Mutating a minibinder against a Pseudomonadota endonuclease

The target is an endonuclease from Pseudomonadota.

Target sequence: MNKTTQNHARENRLNPTVPEKLIWQKILSRKQTGYKFLRQHPIGHYIPDFYCRELKLIIEIDGDSHCLQEDYDITRTTYFQSRSLRVLRFTNRDVLYNIEGVEQLLLQEIANIKNRF

Starting binder sequence: NKYIQALKIHLPNVVYQLPALIHQIVKLIEKRRKEGKGLTEEEIKEIEQKIKDFVKQNSETLINLIKKLAKQ

Here is the predicted structure of the unmutated complex.
């Protein structure tokens, strides 16, 4: 295991995690949902994993390291919500071991968004 | 069953979003207190609408997943 924060941050920027590749490939790419999702598209000072402008929807794939990141996660989500963006958050485990649930929840949220317009 | 699997993810997403909603509401209240003013009627209505939208969005997802599961 790499002990330096610098190496961990560099790996995240250069190599999307396996869960990020999987949700992209299986669910999001090529408008499989009917909507265009962008990868790593900056919004303000934050870079969400996936973003759909038409739906005003952000998808975040998160690891299970919650204790040290709780205030950062609240600040990040507050920023997105202040811009009228909805955030769906899935764990790495959700994507790797429950991809059916990820897909079905995402499709239901999209349907709810569409029904309001 | 995919609907059961989606339900298992839904609650964590609701819990994830609530602190951010509360933060927005508190931030507005604190801003008005610094200005020596109470909330306007429009601001109270806006807060009420945000709470209603949060409840509506998350209950709709729960209900629709349960309805789809019941049709299996």
């Amino acid at each position: 295991m790499n002990k330096t924060t610098q190496n961990h941050a560099r790996e995240n920027r250069l190599n999307p995690t396996v869960p990020e590749k999987l949700i992209w490939q299986k669910i999001l790419s090529r408008k499989q949902t009917g909507y265009k999702f962008l990868r790593q598209h900056p919004i303000g000072h934050y870079i969400p994993d996936f973003y759909c402008r038409e739906l005003k929807l952000i998808i975040e794939i998160d690891g299970d390291s919650h204790c040290l990141q709780e205030d950062y996660d609240i600040t990040r989500t507050t920023y997105f919500q202040s811009r009228s963006l909805r955030v769906l958050r899935f764990t790495n485990r959700d994507v790797l071991y429950n991809i059916e649930g990820v897909e079905q929840l995402l499709l239901q949220e999209i349907a709810n968004i569409k029904n309001r317009f | 069953n995919k609907y059961i699997q989606a339900l298992k993810i839904h609650l964590p997403n609701v819990v994830y979003q609530l602190p951010a909603l509360i933060h927005q509401i508190v931030k507005l209240i604190e801003k008005r207190r610094k200005e020596g003013k109470g909330l306007t009627e429009e601001e109270i209505k806006e807060i009420e609408q945000k709470i209603k939208d949060f409840v509506k969005q998350n209950s709709e997802t729960l209900i629709n997943l349960i309805k789809k599961l019941a049709k299996q």

All structures and binding effects described here are predicted by computation; none has been measured.

1. I9Y+N13Y, both in the binder's first helix, is predicted to destabilize the complex severely. In the starting binder, our template, Ile9 nestles among the target's Phe90, Asp94, Gly101, Val102 and Leu105, while Asn13 hydrogen-bonds to the backbone of target Arg89. With the tyrosines, the binder cannot be placed reliably. The rings may be too bulky, though neither can be blamed individually. The template stays.

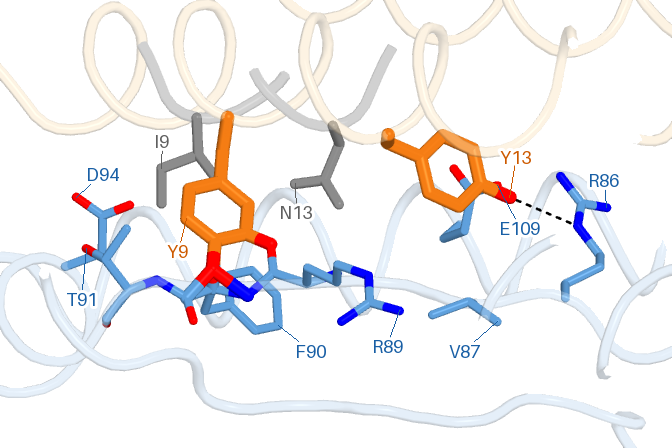
I9Y+N13Y near target Arg89, Phe90 and Asp94, with old side chains in gray, new ones in orange and target residues in blue. The close-ups each come from a single predicted structure, whose polar contacts are dashed; the text follows the consensus of the predictions, so the two can differ.

2. With H23Q+K27Q, further along the first helix, the modelled interface improves. His23 lay against target Thr78, whereas Gln23 rests on Ile74 of the same target helix. Lys27 had no lasting contact, and Gln27 only grazes Thr78. Elsewhere, binder Asn13, Tyr16 and Ala20 gain packing with Leu88, His66 and Thr78, respectively. Flexible, neutral glutamines may let the helix settle better, but their contributions cannot be separated. This design becomes the template.

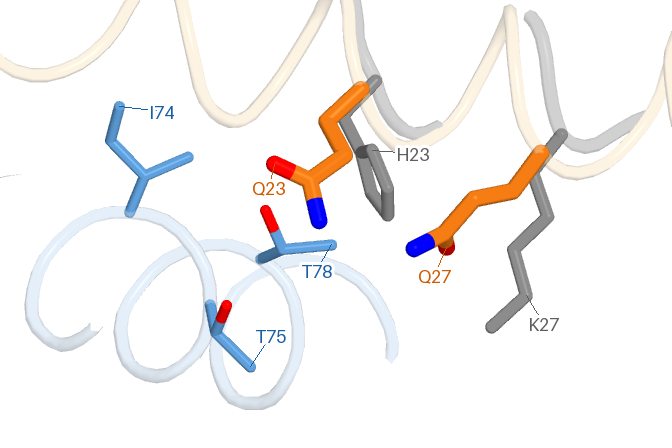
H23Q+K27Q beside target Ile74, Thr75 and Thr78.

3. Q17D makes the modelled interface deteriorate sharply and is discarded. From the first helix, Gln17 hydrogen-bonds to Arg86 and the backbone of Val87 on a target strand; the aspartate design has no dependable binding mode. An acid beside arginine looks attractive, but aspartate is shorter than glutamine and cannot donate a hydrogen bond, so it probably cannot reproduce this arrangement.

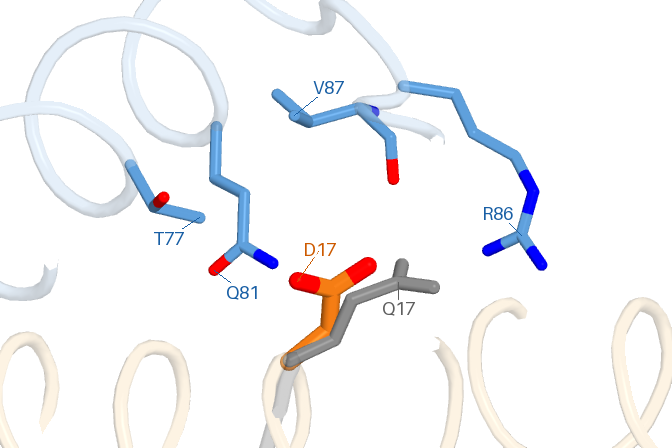
Q17D laid onto the template's pose, near target Arg86 and Val87.

4. I9V+N13W is predicted to destabilize the complex greatly, and the template is kept. Binder Ile9 filled the patch around target Phe90 and Val102, and Asn13 lay along Leu88 and Arg89, bonding to the latter's backbone. No trustworthy placement emerges after the change. Valine may underfill the patch, tryptophan may crowd the strand, or both.

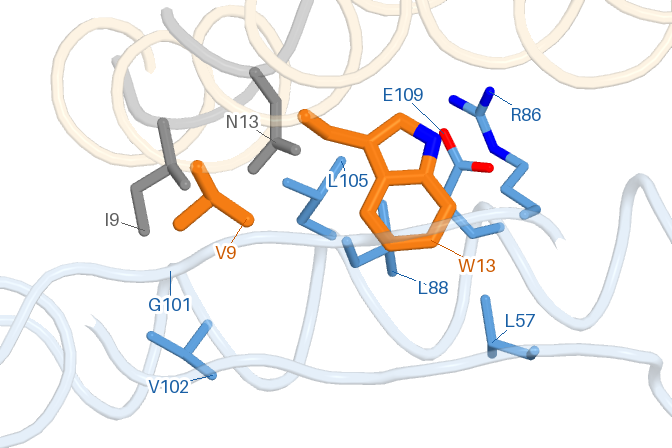
I9V+N13W overlaid on the template's pose, with target Arg86, Leu88, Val102 and Leu105.

5. K2G, at the start of the first helix, causes the modelled interface to deteriorate. Lys2 leaned on target Gln104, while glycine merely brushes Glu100, Gly101 and Gln104. Binder Tyr3 picks up the Gln104 contact, but Tyr16 loses its packing against target His66. Removing the side chain probably costs surface contact and may loosen the end of the helix. Lys2 stays.

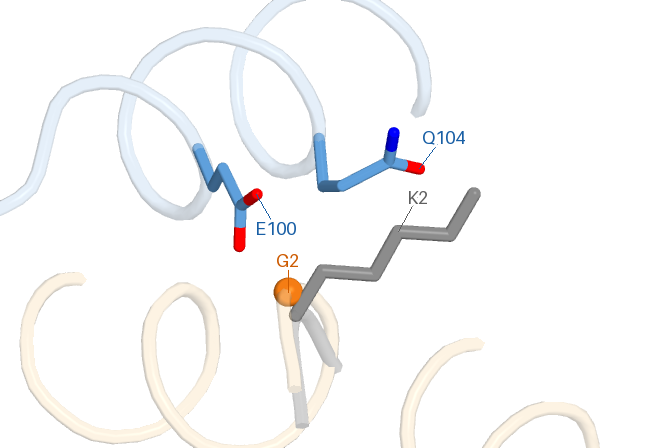
K2G next to target Glu100 and Gln104.

6. For N58D+K68R, in the binder's second helix, the prediction is a strongly destabilized complex. Asn58 hydrogen-bonded to target Arg86, and Lys68 to target Gln108. Both replacements could in principle still form hydrogen bonds, yet the binder's position becomes uncertain. The old contacts do not reveal which mutation is responsible, and neither is kept.

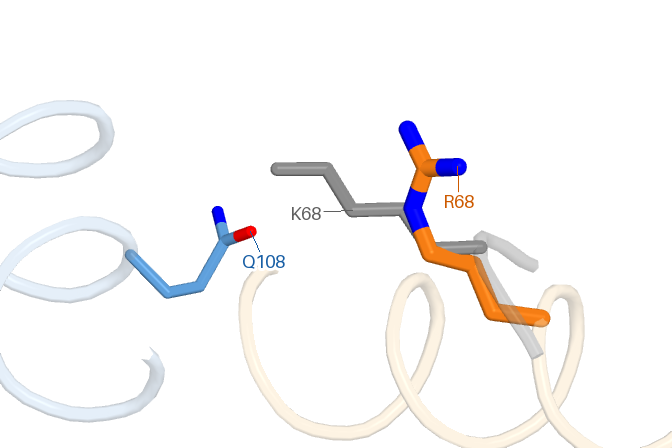
K68R superimposed on the template's pose, beside target Gln108.

7. Y16I is predicted to destabilize the complex. Tyr16, midway along the first helix, hydrogen-bonds to the target's His66, Asp73 and Arg89 and lies against His66 and Arg89. Isoleucine retains only the packing with Arg89. Binder Gln24 gains a contact with Ser82, while Thr61 loses packing with Glu109. This polar site seems to reward tyrosine's reach and hydroxyl group, so the template is unchanged.

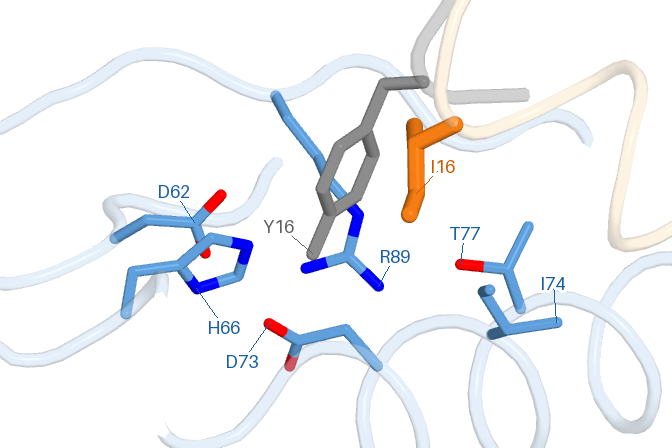
Y16I among target His66, Asp73 and Arg89.

8. With K2S+I9V, the modelled interface deteriorates drastically. These first-helix mutations shorten the lysine that touched target Gln104 and the isoleucine seated by Phe90, Val102 and Leu105, and no credible docking remains. Every design altering Ile9 so far has fared this way, which suggests a close fit there, although each carried another mutation too. The pair is dropped.

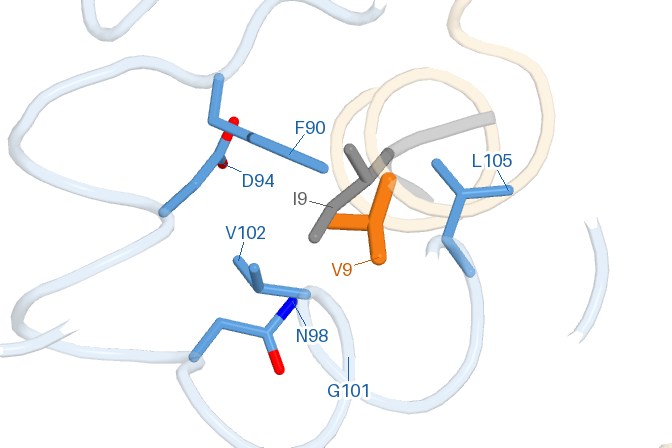
I9V placed on the template's pose, surrounded by target Phe90, Asp94, Gly101, Val102 and Leu105.

9. Y16N leads the modelled interface to deteriorate and is set aside. Where binder Tyr16 engaged His66, Asp73 and Arg89, asparagine makes no persistent contact. Its first-helix neighbours suffer too: Asn13 loses Leu88, Gln17 its bond to Arg86, and Pro19 its contact with Ile74, despite gains by Ile9 at Asn98 and Gln24 at Thr78. Taken with isoleucine, this suggests that neither polarity nor hydrophobicity suffices without tyrosine's length.

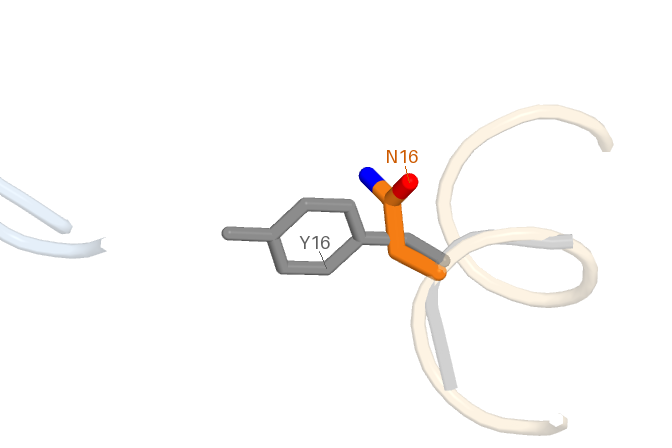
Y16N, with the old binder laid onto the new pose and no target residue close enough to be drawn.

10. N58H is predicted to destabilize the complex, so Asn58 remains in the second helix. Its hydrogen bond to target Arg86 disappears, and histidine finds no regular partner. Binder Gln17 also loses its bond to Arg86, and Asn13 its packing along Leu88 and Arg89. The small amide may help position Arg86 between the binder's helices, a role that would also fit the earlier result for the design containing Asp58.

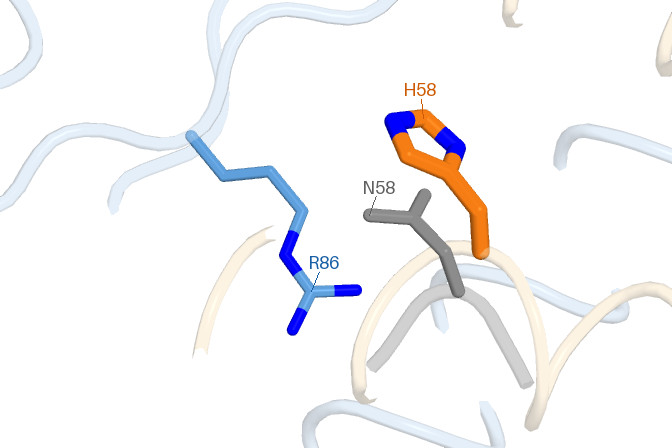
N58H beside target Arg86.

11. Q17I brings a large predicted destabilization of the complex. The isoleucine side chain can form none of the hydrogen bonds that binder Gln17 makes to target Arg86 and the Val87 backbone, and the design cannot be docked with any certainty. As with aspartate, the likely problem is losing an amide that can both donate and accept. The template stands.

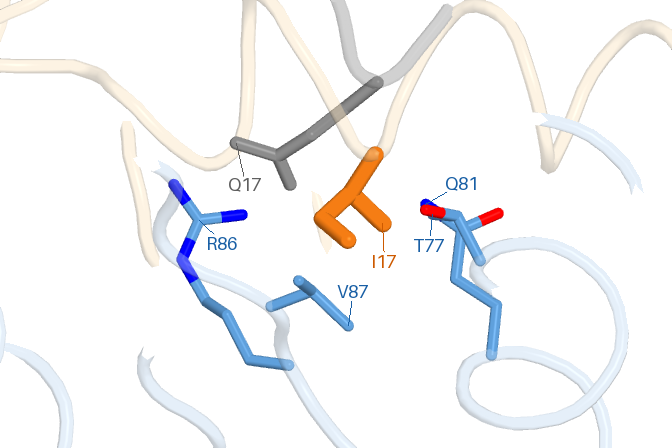
Q17I laid onto the template's pose, near target Thr77, Gln81, Arg86 and Val87.

12. A6G makes the modelled interface deteriorate severely. Ala6, in the first helix, fits against Gly101, Gln104 and Leu105 on a target helix; with glycine, no convincing arrangement is found. Because target Gly101 has no side chain, the helices can approach closely, and alanine's methyl group probably fills the gap. Glycine may also weaken the binder helix itself. Ala6 is retained.

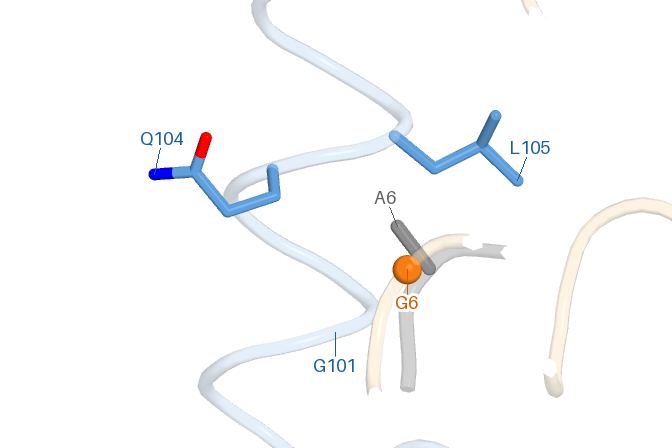
A6G facing target Gly101, Gln104 and Leu105.

13. K56S leaves the modelled interface essentially as good as before. Lys56, in the second helix, only skims target Arg116, which carries the same charge. Serine removes that charge and hydrogen-bonds to the arginine, but the bond brings no evident benefit, perhaps because it lies near the target's C terminus at the edge of the site. The mutation is not adopted.

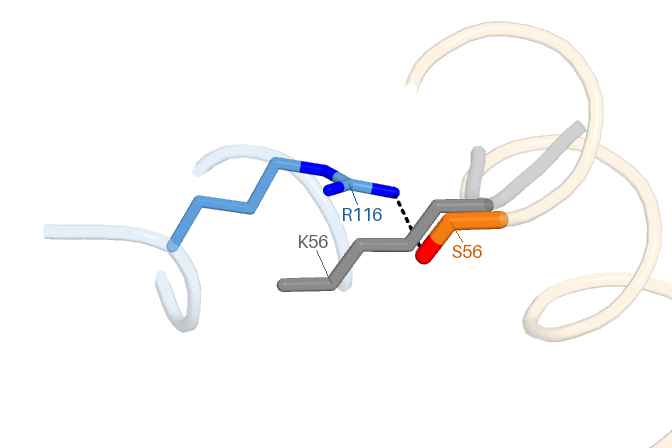
K56S next to target Arg116.

14. Q17M is predicted to destabilize the complex heavily and is not carried forward. Methionine roughly matches glutamine's length and flexibility, but lacks the amide with which binder Gln17 holds target Arg86 and the Val87 backbone. The binding mode is again unresolved. Together, aspartate, isoleucine and methionine suggest that this first-helix position needs both the reach and the hydrogen-bonding pattern of glutamine.

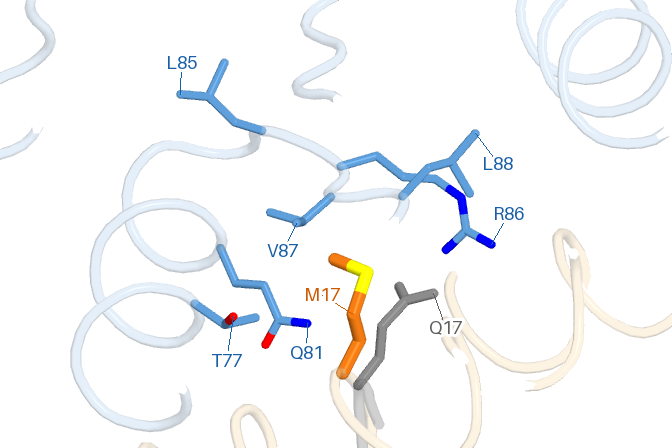
Q17M overlaid on the template's pose, with target Gln81, Arg86, Val87 and Leu88.

15. With T61I, in the second helix, the modelled interface improves. Thr61 touched target Gln108 and Glu109 and hydrogen-bonded to Glu109 and Asn112. Isoleucine gives up the bonds and simply lies against Glu109 and Asn112. Binder Tyr3 replaces Lys2 against Gln104, Asn13 loses Leu88, and Glu60 loses its salt bridge to Arg116. The contacts alone do not explain the gain; a larger nonpolar surface or better helix propensity may contribute. This design is the new template.

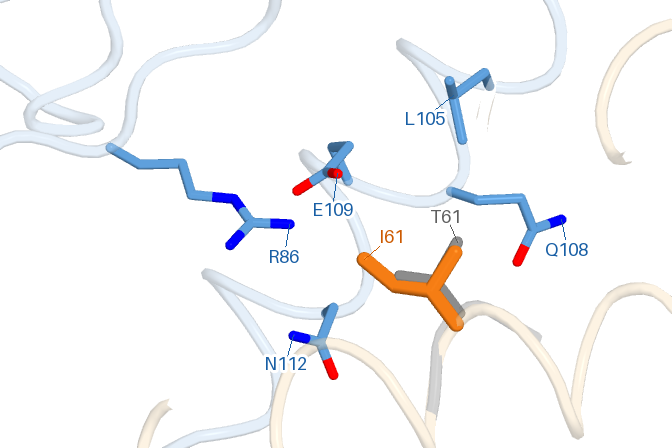
T61I against target Gln108, Glu109 and Asn112.

16. Q57D is predicted to destabilize the complex. Gln57, in the second helix, lies along target Arg86 and hydrogen-bonds to it. Aspartate forms salt bridges with Arg86 and Arg116, but its packing shifts from Arg86 to Arg116. The charge pairs may not repay the cost of stripping water from a carboxylate, and aspartate is also a poor helix former. The template keeps Gln57.

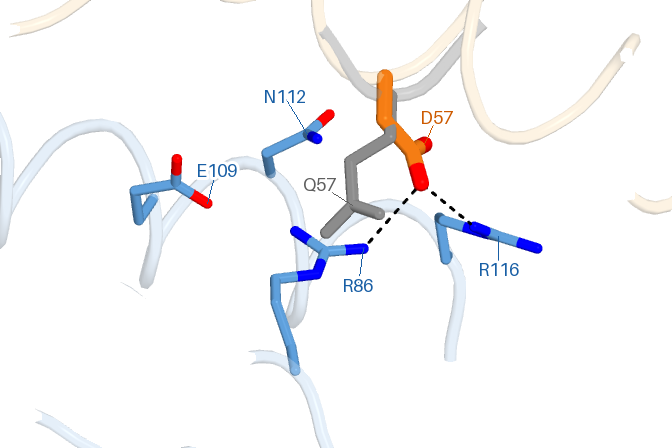
Q57D near target Arg86 and Arg116.

17. P19A is predicted to stabilize the complex substantially. Alanine touches target Ile74 just as proline did, so the explanation probably lies in the backbone: proline interrupts helical hydrogen bonding, and alanine may let the first helix sit more regularly. Distant contacts do shift. Binder Lys2 reaches Glu100, and Gln5 engages Gly101 while losing a backbone bond to Asn98. Gln17 loses its bond to Val87, and Gln24 its bond to Gln81. The design becomes the template.

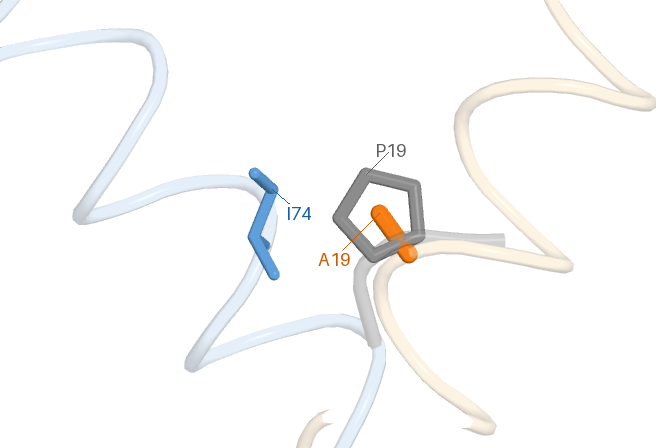
P19A beside target Ile74.

18. With Q5G+Q57S, the modelled interface holds about level. In the first helix, Gln5 packed and hydrogen-bonded with target Asn98 and Gly101; glycine makes just a backbone bond to Asn98. In the second, Ser57 gives up glutamine's packing with Arg86 but keeps a hydrogen bond to it and adds another to Asn112. Both positions may be tolerant, or a gain may offset a loss. The template is unchanged.

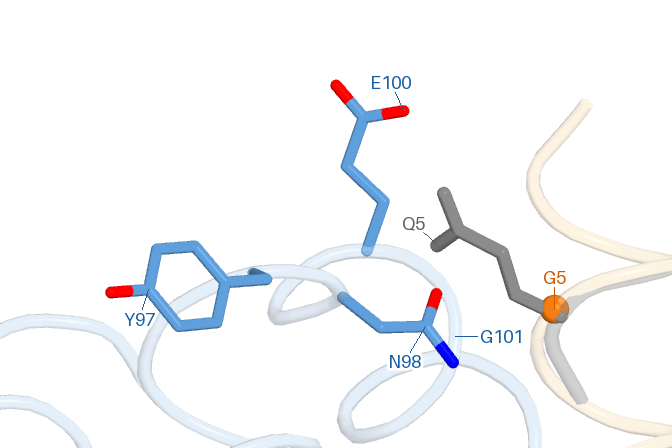
Q5G near target Asn98, Glu100 and Gly101.

The best design overall is design 17, which carries P19A+H23Q+K27Q+T61I. Its interface is modelled with confidence and is predicted to be much better than the starting one.

Final binder sequence: NKYIQALKIHLPNVVYQLAALIQQIVQLIEKRRKEGKGLTEEEIKEIEQKIKDFVKQNSEILINLIKKLAKQ

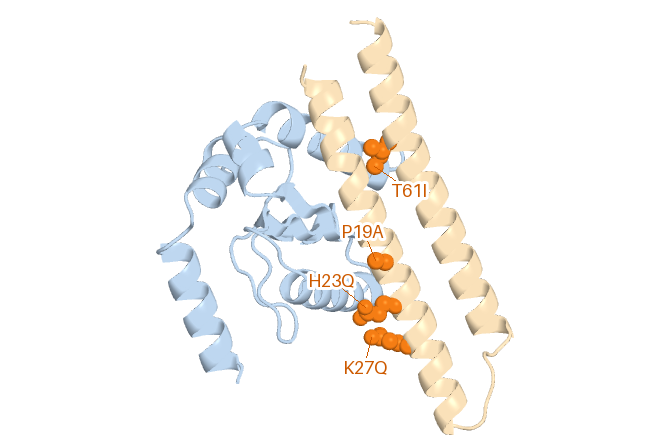
The final complex, with the target in pale blue, the binder in pale orange and side chains that differ from the start as orange spheres.

The predictions favor a binder whose first helix fits closely against the target around Phe90, Gly101, Val102 and Leu105. Alanine at binder position 6 and isoleucine at 9 suit this patch, although Ile9 was never changed alone. The same caution applies to Asn13, which bonds to the target's Arg89 backbone. Position 16 favors tyrosine, long enough to reach Asp73 and Arg89, over isoleucine or asparagine.

Around target Arg86, the models favor neutral polar side chains: glutamine at binder position 17, asparagine at 58, and glutamine or possibly serine at 57. Gln17 and Asn58 make no steady contact in the final model, so the evidence for them comes from earlier templates. Facing target Ile74 and Thr78, the preference is for alanine rather than proline at 19, with glutamines at 23 and 27 supported as a pair. At 61, isoleucine is favored over threonine against target Glu109 and Asn112, while position 56 appears tolerant.

The predictions argue against glycine at binder positions 2 and 6, large aromatics placed together at 9 and 13, nonpolar replacements for Gln17, and aspartates near Arg86, even where a salt bridge forms.